The starting design is an antibody Fv modelled against a DUF370 domain-containing protein from a Clostridiaceae bacterium.

Target sequence: MAMYVNIGADIVMSAKNIIGVFDLDLLSAESVQPTNLKLLKMYEDSGFLHIIGDKIPRMAVLTLTGVWLSPLSPETLRQRLEKS

Starting design: VH: EVQLQESGPSLVKPSQTLSLTCSVTGDSITSTYWSWIRKFPGNKLEYMGYIDYDGITYYHPSLKSRISITRDTSKNQHYLQLSSVTTEDTATYYCANGGFDYWGEGTLVTVSA VL: DIVLTQSPATLSVTPGDSVSLSCRASQSVRVFFHWYQQKSHESPRLLIKYTSLLMSGIPSRFSGSGSGTDFTLSINSVETEDFGMYFCQQSLTLPKTFGGGTKLEIK

All structures and binding changes here come from computer prediction, with nothing measured at the bench. Numbering runs sequentially along each chain. Binder residues are marked heavy or light, and unmarked residues belong to the target.

The light chain makes most of the contact. Light Phe32, Tyr50 and Leu53 cover the target helix bearing Leu37, Leu40 and Lys41, while light CDR-L3 lies against Ile51, Ile56 and Pro57. Salt bridges join light Arg30 to Asp25, light Lys49 to Glu44, and heavy Asp101 to Lys41. Heavy Thr32 hydrogen-bonds to the backbone of Asp45 and Gly47.

## Mutant 1

Problem: With light Ser28 to Thr and light Ser52 to Leu, is predicted binding tightened or loosened?

Solution: Tightened, by the look of it. Light Ser52 only grazes target Leu37, whereas leucine rests against both Leu37 and Ala29, plausibly burying more nonpolar surface. Light Thr28 adds a faint touch on Ile56, though light Leu53 loses Lys41. Both mutations enter the running best.

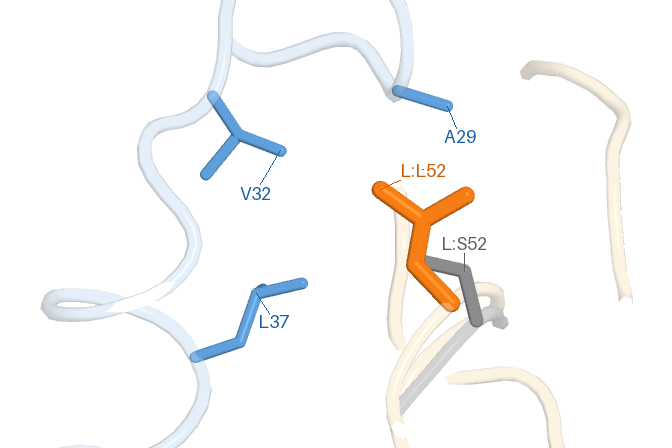
Light Ser52 to Leu near target Ala29, Val32 and Leu37, with the old side chain gray, the new one orange and target residues blue. Only one of the repeated predictions is pictured each time, with dashes for its possible hydrogen bonds; the text goes by what most predictions agree on, which may be fewer bonds.

## Mutant 2

Problem: Do heavy Asp52 to Tyr and light Met55 to Glu leave predicted binding better or worse than the running best?

Solution: Neither; it looks about equal. Heavy Asp52 has no steady contact, while tyrosine meets target His50 and hydrogen-bonds to the Leu49 backbone. Light Glu55 replaces packing against Lys41 with a salt bridge. The contacts do not explain the absent gain, and neither mutation is kept.

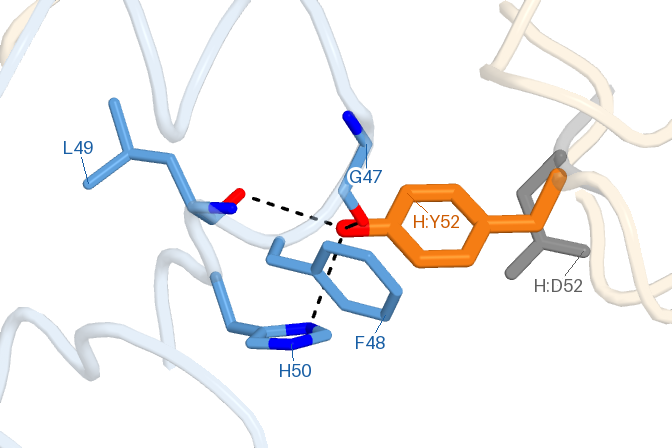
Heavy Asp52 to Tyr beside target Gly47, Phe48, Leu49 and His50.

## Mutant 3

Problem: Would light Leu52 to Phe, Leu53 to Ser and Ser91 to Arg make modelled binding weaker or stronger?

Solution: Far weaker, most likely, and the antibody cannot be placed reliably. The two leucines normally cover target Ala29, Leu37 and Lys38. Serine may strip away that cover, or arginine may crowd the space near Ile51.

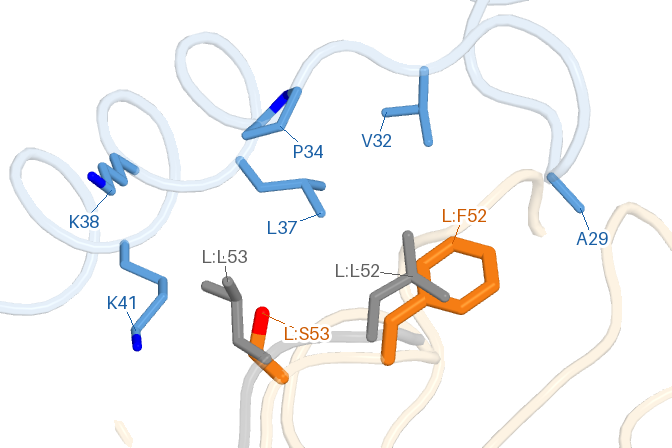
Light Leu52 to Phe and Leu53 to Ser near target Ala29, Leu37 and Lys38.

## Mutant 4

Problem: With heavy Asp52 to Tyr, light Met55 to Glu and light Leu92 to Ile, is the binder predicted to lose grip?

Solution: No, its grip stays about the same. The first two repeat their contacts from Mutant 2. Light Ile92 adds target Ile56 to the existing Pro57 contact, and its neighbours reach Gly53 and Asp54. Heavy Asp101 loses its bridge to Lys41, perhaps offsetting this. Nothing is carried forward.

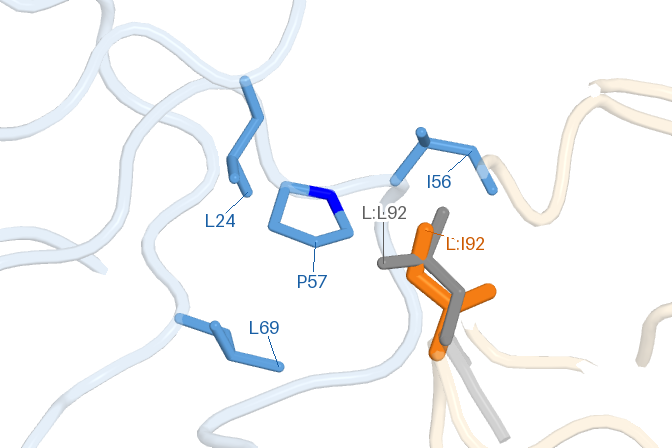
Light Leu92 to Ile beside target Ile56 and Pro57.

## Mutant 5

Problem: Is a mutant with heavy Ser31 to Gly, heavy Thr32 to Ser and light Leu52 to Ser expected to keep, gain or lose binding?

Solution: It is likely to lose binding. The heavy positions still brush target Ser46 and bond to the Asp45 backbone. Light Ser52, however, gives up Ala29 and most contact with Leu37, and light Val31 leaves target Ser28. Lost packing seems the likeliest cause.

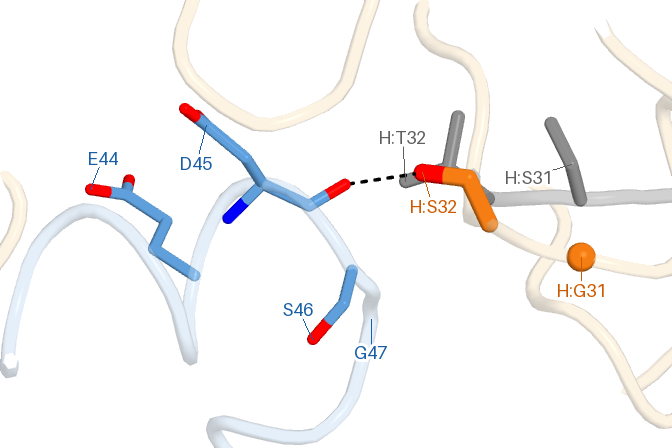
Heavy Thr32 to Ser and Ser31 to Gly near target Asp45, Ser46 and Gly47.

## Mutant 6

Problem: Are light Phe32 to Asn and Ser91 to Tyr bad news for predicted binding?

Solution: Yes, it suffers badly, and no dependable pose emerges. Light Phe32 lies against target Leu40 and Leu69, a greasy patch that polar asparagine would cover poorly. Tyrosine may also be too large for light position 91.

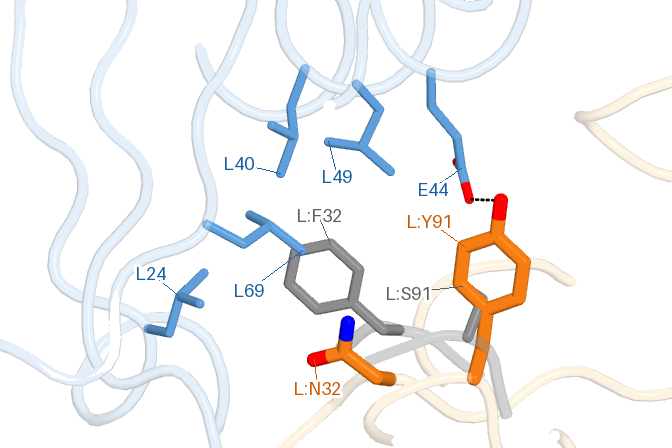
Light Phe32 to Asn and Ser91 to Tyr near target Leu40, Leu49 and Leu69.

## Mutant 7

Problem: With heavy Asp101 to Gln, light Thr28 to Ser and light Leu52 to Ser, does modelled binding tighten or loosen?

Solution: It appears to loosen. Heavy Gln101 removes a like-charge encounter with target Asp45, but reduces the Lys41 salt bridge to a hydrogen bond. The light reversions surrender the contacts won in Mutant 1, so glutamine's own effect is unclear.

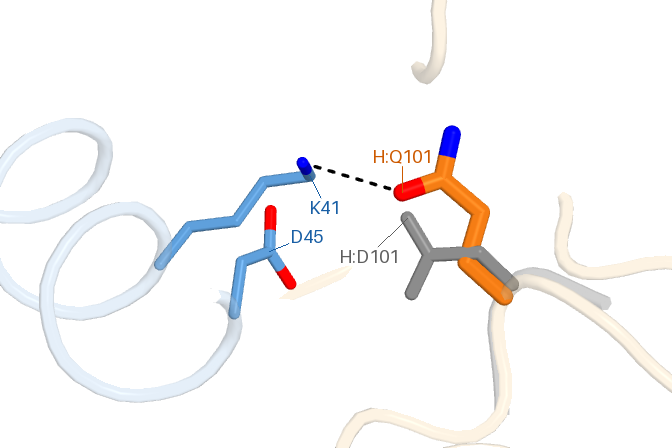
Heavy Asp101 to Gln near target Lys41 and Asp45.

## Mutant 8

Problem: Do heavy Ser31 to Thr and light Lys49 to Asp leave predicted binding better or worse?

Solution: Worse. Light Lys49 pairs with target Glu44. Aspartate bridges to Lys41 instead, but sets a negative charge near Glu44, probably a poor trade. Heavy Thr31 only skims Ser46 and Gly47.

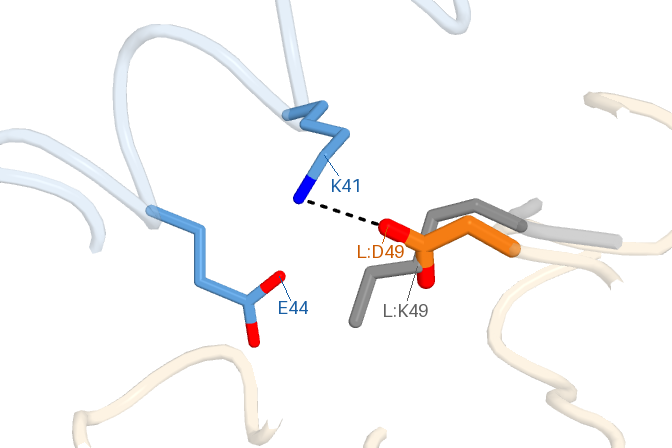
Light Lys49 to Asp near target Lys41 and Glu44.

## Mutant 9

Problem: Would heavy Thr32 to Val, heavy Gly99 to Tyr and light Tyr50 to Pro weaken or strengthen predicted binding?

Solution: They most likely weaken it greatly, leaving the pose uncertain. Proline cannot reproduce light Tyr50's coverage of target Leu37, Leu40 and Lys41, or its hydrogen bond to Glu44. Valine lacks the hydroxyl of heavy Thr32, which bonds to Asp45, and heavy Tyr99 may crowd Glu44 and Asp45.

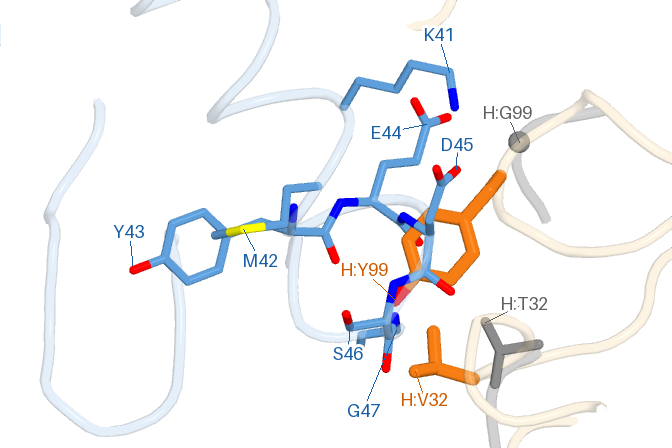
Heavy Gly99 to Tyr and Thr32 to Val, laid onto the earlier design's pose, near target Glu44, Asp45 and Gly47.

## Mutant 10

Problem: With heavy Asp52 to Tyr and Gly98 to Ser, would the modelled grip slip?

Solution: No, it would tighten. Heavy Tyr52 now leans on target His50 and hydrogen-bonds to both it and the Gly47 backbone. Heavy Ser98 bonds to the backbone of Glu44 and Asp45, where glycine only grazes Glu44. The tyrosine brought no net gain with its earlier partners, so the combination may matter. Both join the running best.

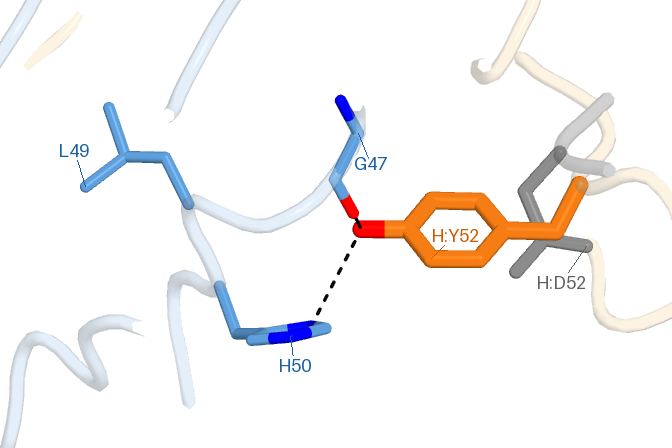
Heavy Asp52 to Tyr beside target Gly47, Leu49 and His50.

## Mutant 11

Problem: Should light Tyr50 to Asp and Thr51 to Tyr be expected to keep, gain or lose binding?

Solution: A large loss is likely, with no trustworthy placement. Aspartate removes the ring covering target Leu37, Leu40 and Lys41 and could repel Glu44. Light Tyr51 also adds bulk where threonine just reaches Ala29.

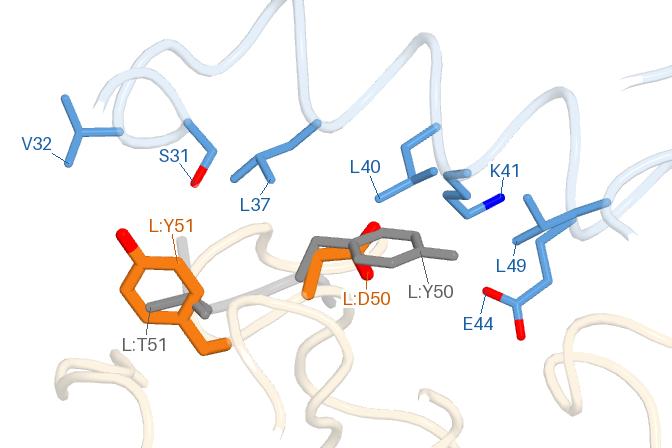
Light Tyr50 to Asp and Thr51 to Tyr near target Leu37, Leu40, Lys41 and Glu44.

## Mutant 12

Problem: Do light Lys49 to Glu and Leu52 to Met spell trouble for predicted binding?

Solution: Yes, serious trouble. Light Glu49 swaps the target Glu44 bridge for one to Lys41 and sits near negative Asp45. Light Met52 keeps Leu37 but loses Ala29. Heavy Asp101 loses its bridge and heavy Thr32 its Asp45 bond, and new links to Glu44 from heavy Tyr33 and light Lys96 apparently cannot compensate.

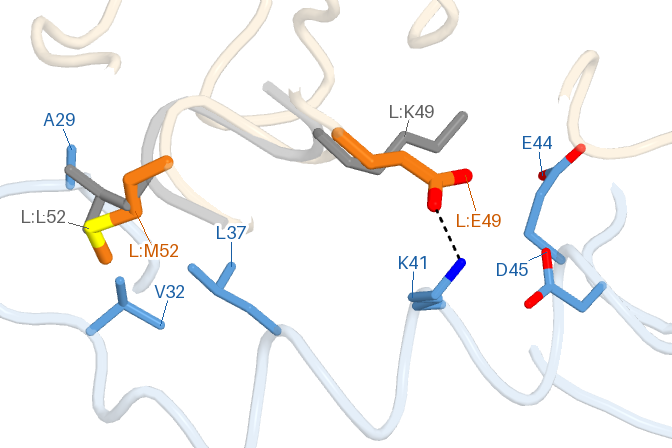
Light Lys49 to Glu and Leu52 to Met near target Ala29, Leu37, Lys41, Glu44 and Asp45.

## Mutant 13

Problem: With heavy Ser98 to Pro, light Thr51 to Ile and light Leu53 to Ile, is computed binding tighter or looser?

Solution: Much looser, it seems. Light Ile53 preserves contact with target Leu37 and Lys38, while light Ile51 loses a faint touch on Ala29. Heavy Pro98 cannot donate serine's hydrogen bonds, and heavy Thr32 and Tyr52 also lose bonds to the target backbone. Disruption of this network may explain the drop.

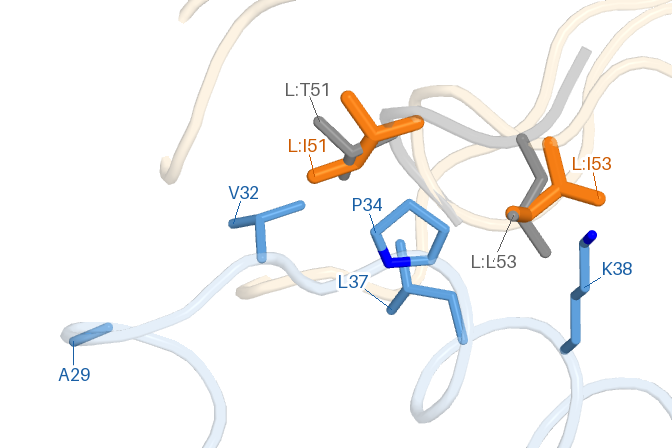
Light Leu53 to Ile and Thr51 to Ile near target Ala29, Leu37 and Lys38.

## Mutant 14

Problem: Do light Gln27 to His, Phe32 to Gln and Leu53 to Gly leave predicted binding better or worse?

Solution: Far worse, and the complex has no reliable arrangement. The original residues touch target Ile56, the Leu40 and Leu69 patch, and Leu37 and Lys38, respectively. Losing both the ring and the leucine probably removes too much nonpolar contact.

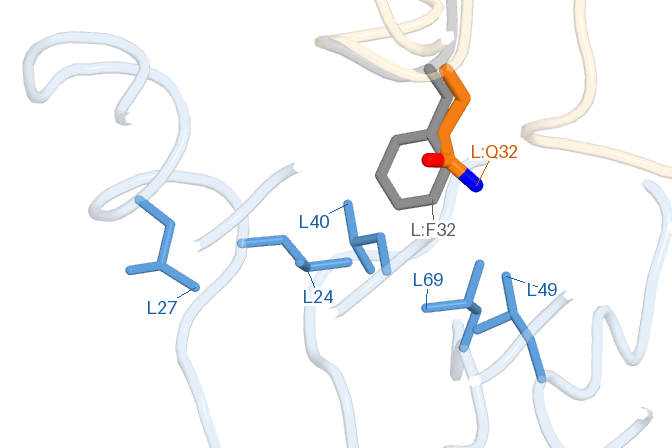
Light Phe32 to Gln near target Leu24, Leu40 and Leu69.

## Mutant 15

Problem: Would heavy Ile29 to Val, light Met55 to Glu and light Ser91 to Gly give weaker or stronger predicted binding?

Solution: Stronger, most likely. Light Glu55 again turns packing against target Lys41 into a salt bridge. Heavy position 29 stays out of contact, and light position 91 still just brushes Ile51. Heavy Tyr33 gains packing and a hydrogen bond with His50, while heavy Thr32 and Ser98 shed bonds to the target backbone. No single mutation can take the credit, and all three are kept.

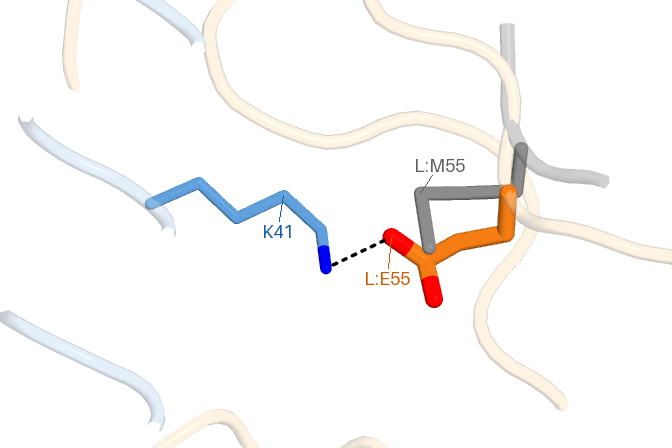
Light Met55 to Glu beside target Lys41.

## Mutant 16

Problem: With light Phe32 to Val and Leu53 to Trp, is the binder expected to lose grip?

Solution: Yes, severely, and its position becomes uncertain. Valine is nonpolar but may be too short to span target Leu40 and Leu69. Tryptophan may overfill leucine's place against Leu37, Lys38 and Lys41.

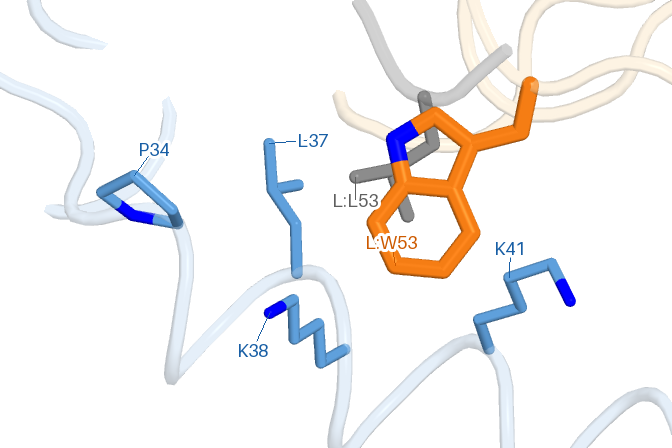
Light Leu53 to Trp near target Pro34, Leu37, Lys38 and Lys41.

## Mutant 17

Problem: Is a mutant with heavy Gly99 to Tyr, light Arg30 to Thr and light Leu92 to Tyr expected to keep, gain or lose binding?

Solution: It is likely to lose a great deal, with no credible pose. Light Arg30 bridges to target Asp25 and bonds to the backbone of Leu24 and Pro57, a network short, neutral threonine is unlikely to replace. The tyrosines may crowd Glu44, Asp45 and Pro57.

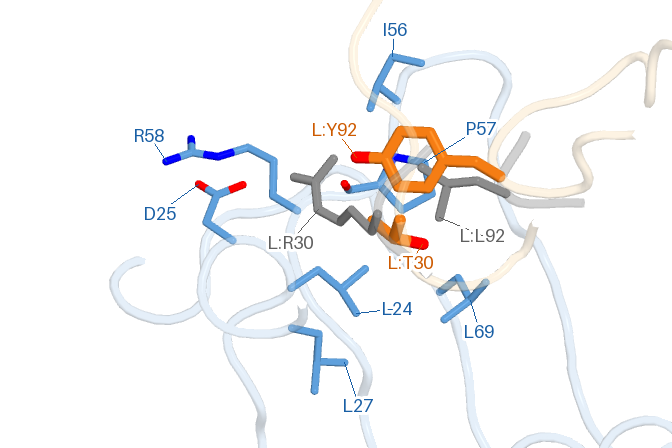
Light Arg30 to Thr and Leu92 to Tyr, laid onto the earlier design's pose, near target Leu24, Asp25 and Pro57.

## What the target wants

Mutant 15 is the best overall, predicted to bind far better than the start, with a confidently modelled interface. It carries heavy Val29, Tyr52 and Ser98, and light Thr28, Leu52, Glu55 and Gly91.

Final design: VH: EVQLQESGPSLVKPSQTLSLTCSVTGDSVTSTYWSWIRKFPGNKLEYMGYIYYDGITYYHPSLKSRISITRDTSKNQHYLQLSSVTTEDTATYYCANSGFDYWGEGTLVTVSA VL: DIVLTQSPATLSVTPGDSVSLSCRASQTVRVFFHWYQQKSHESPRLLIKYTLLLESGIPSRFSGSGSGTDFTLSINSVETEDFGMYFCQQGLTLPKTFGGGTKLEIK

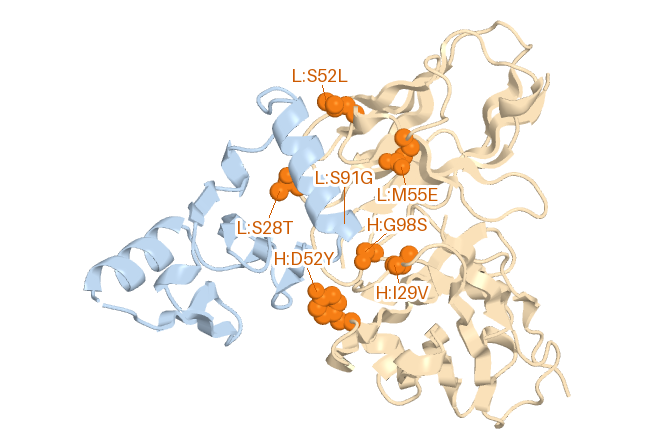
The final complex, with the target pale blue, the binder pale orange and side chains that differ from the start as orange spheres.

The predictions favor aromatic rings at light 32 and 50 and leucines at light 52 and 53, covering target Leu37, Leu40 and Leu69. Light Arg30, Lys49 and Glu55 supply opposite charges for Asp25, Glu44 and Lys41. Heavy Tyr33 and Tyr52 engage Gly47 and His50, while light 92 to 94 lie against Ile51, Ile56 and Pro57.

They disfavor acids at light 49, loss of the rings at light 32 or 50, serine at light 52, proline at heavy 98, and bulk at light 91 or heavy 99. Each was tried alongside other mutations, so these individual preferences remain inferences.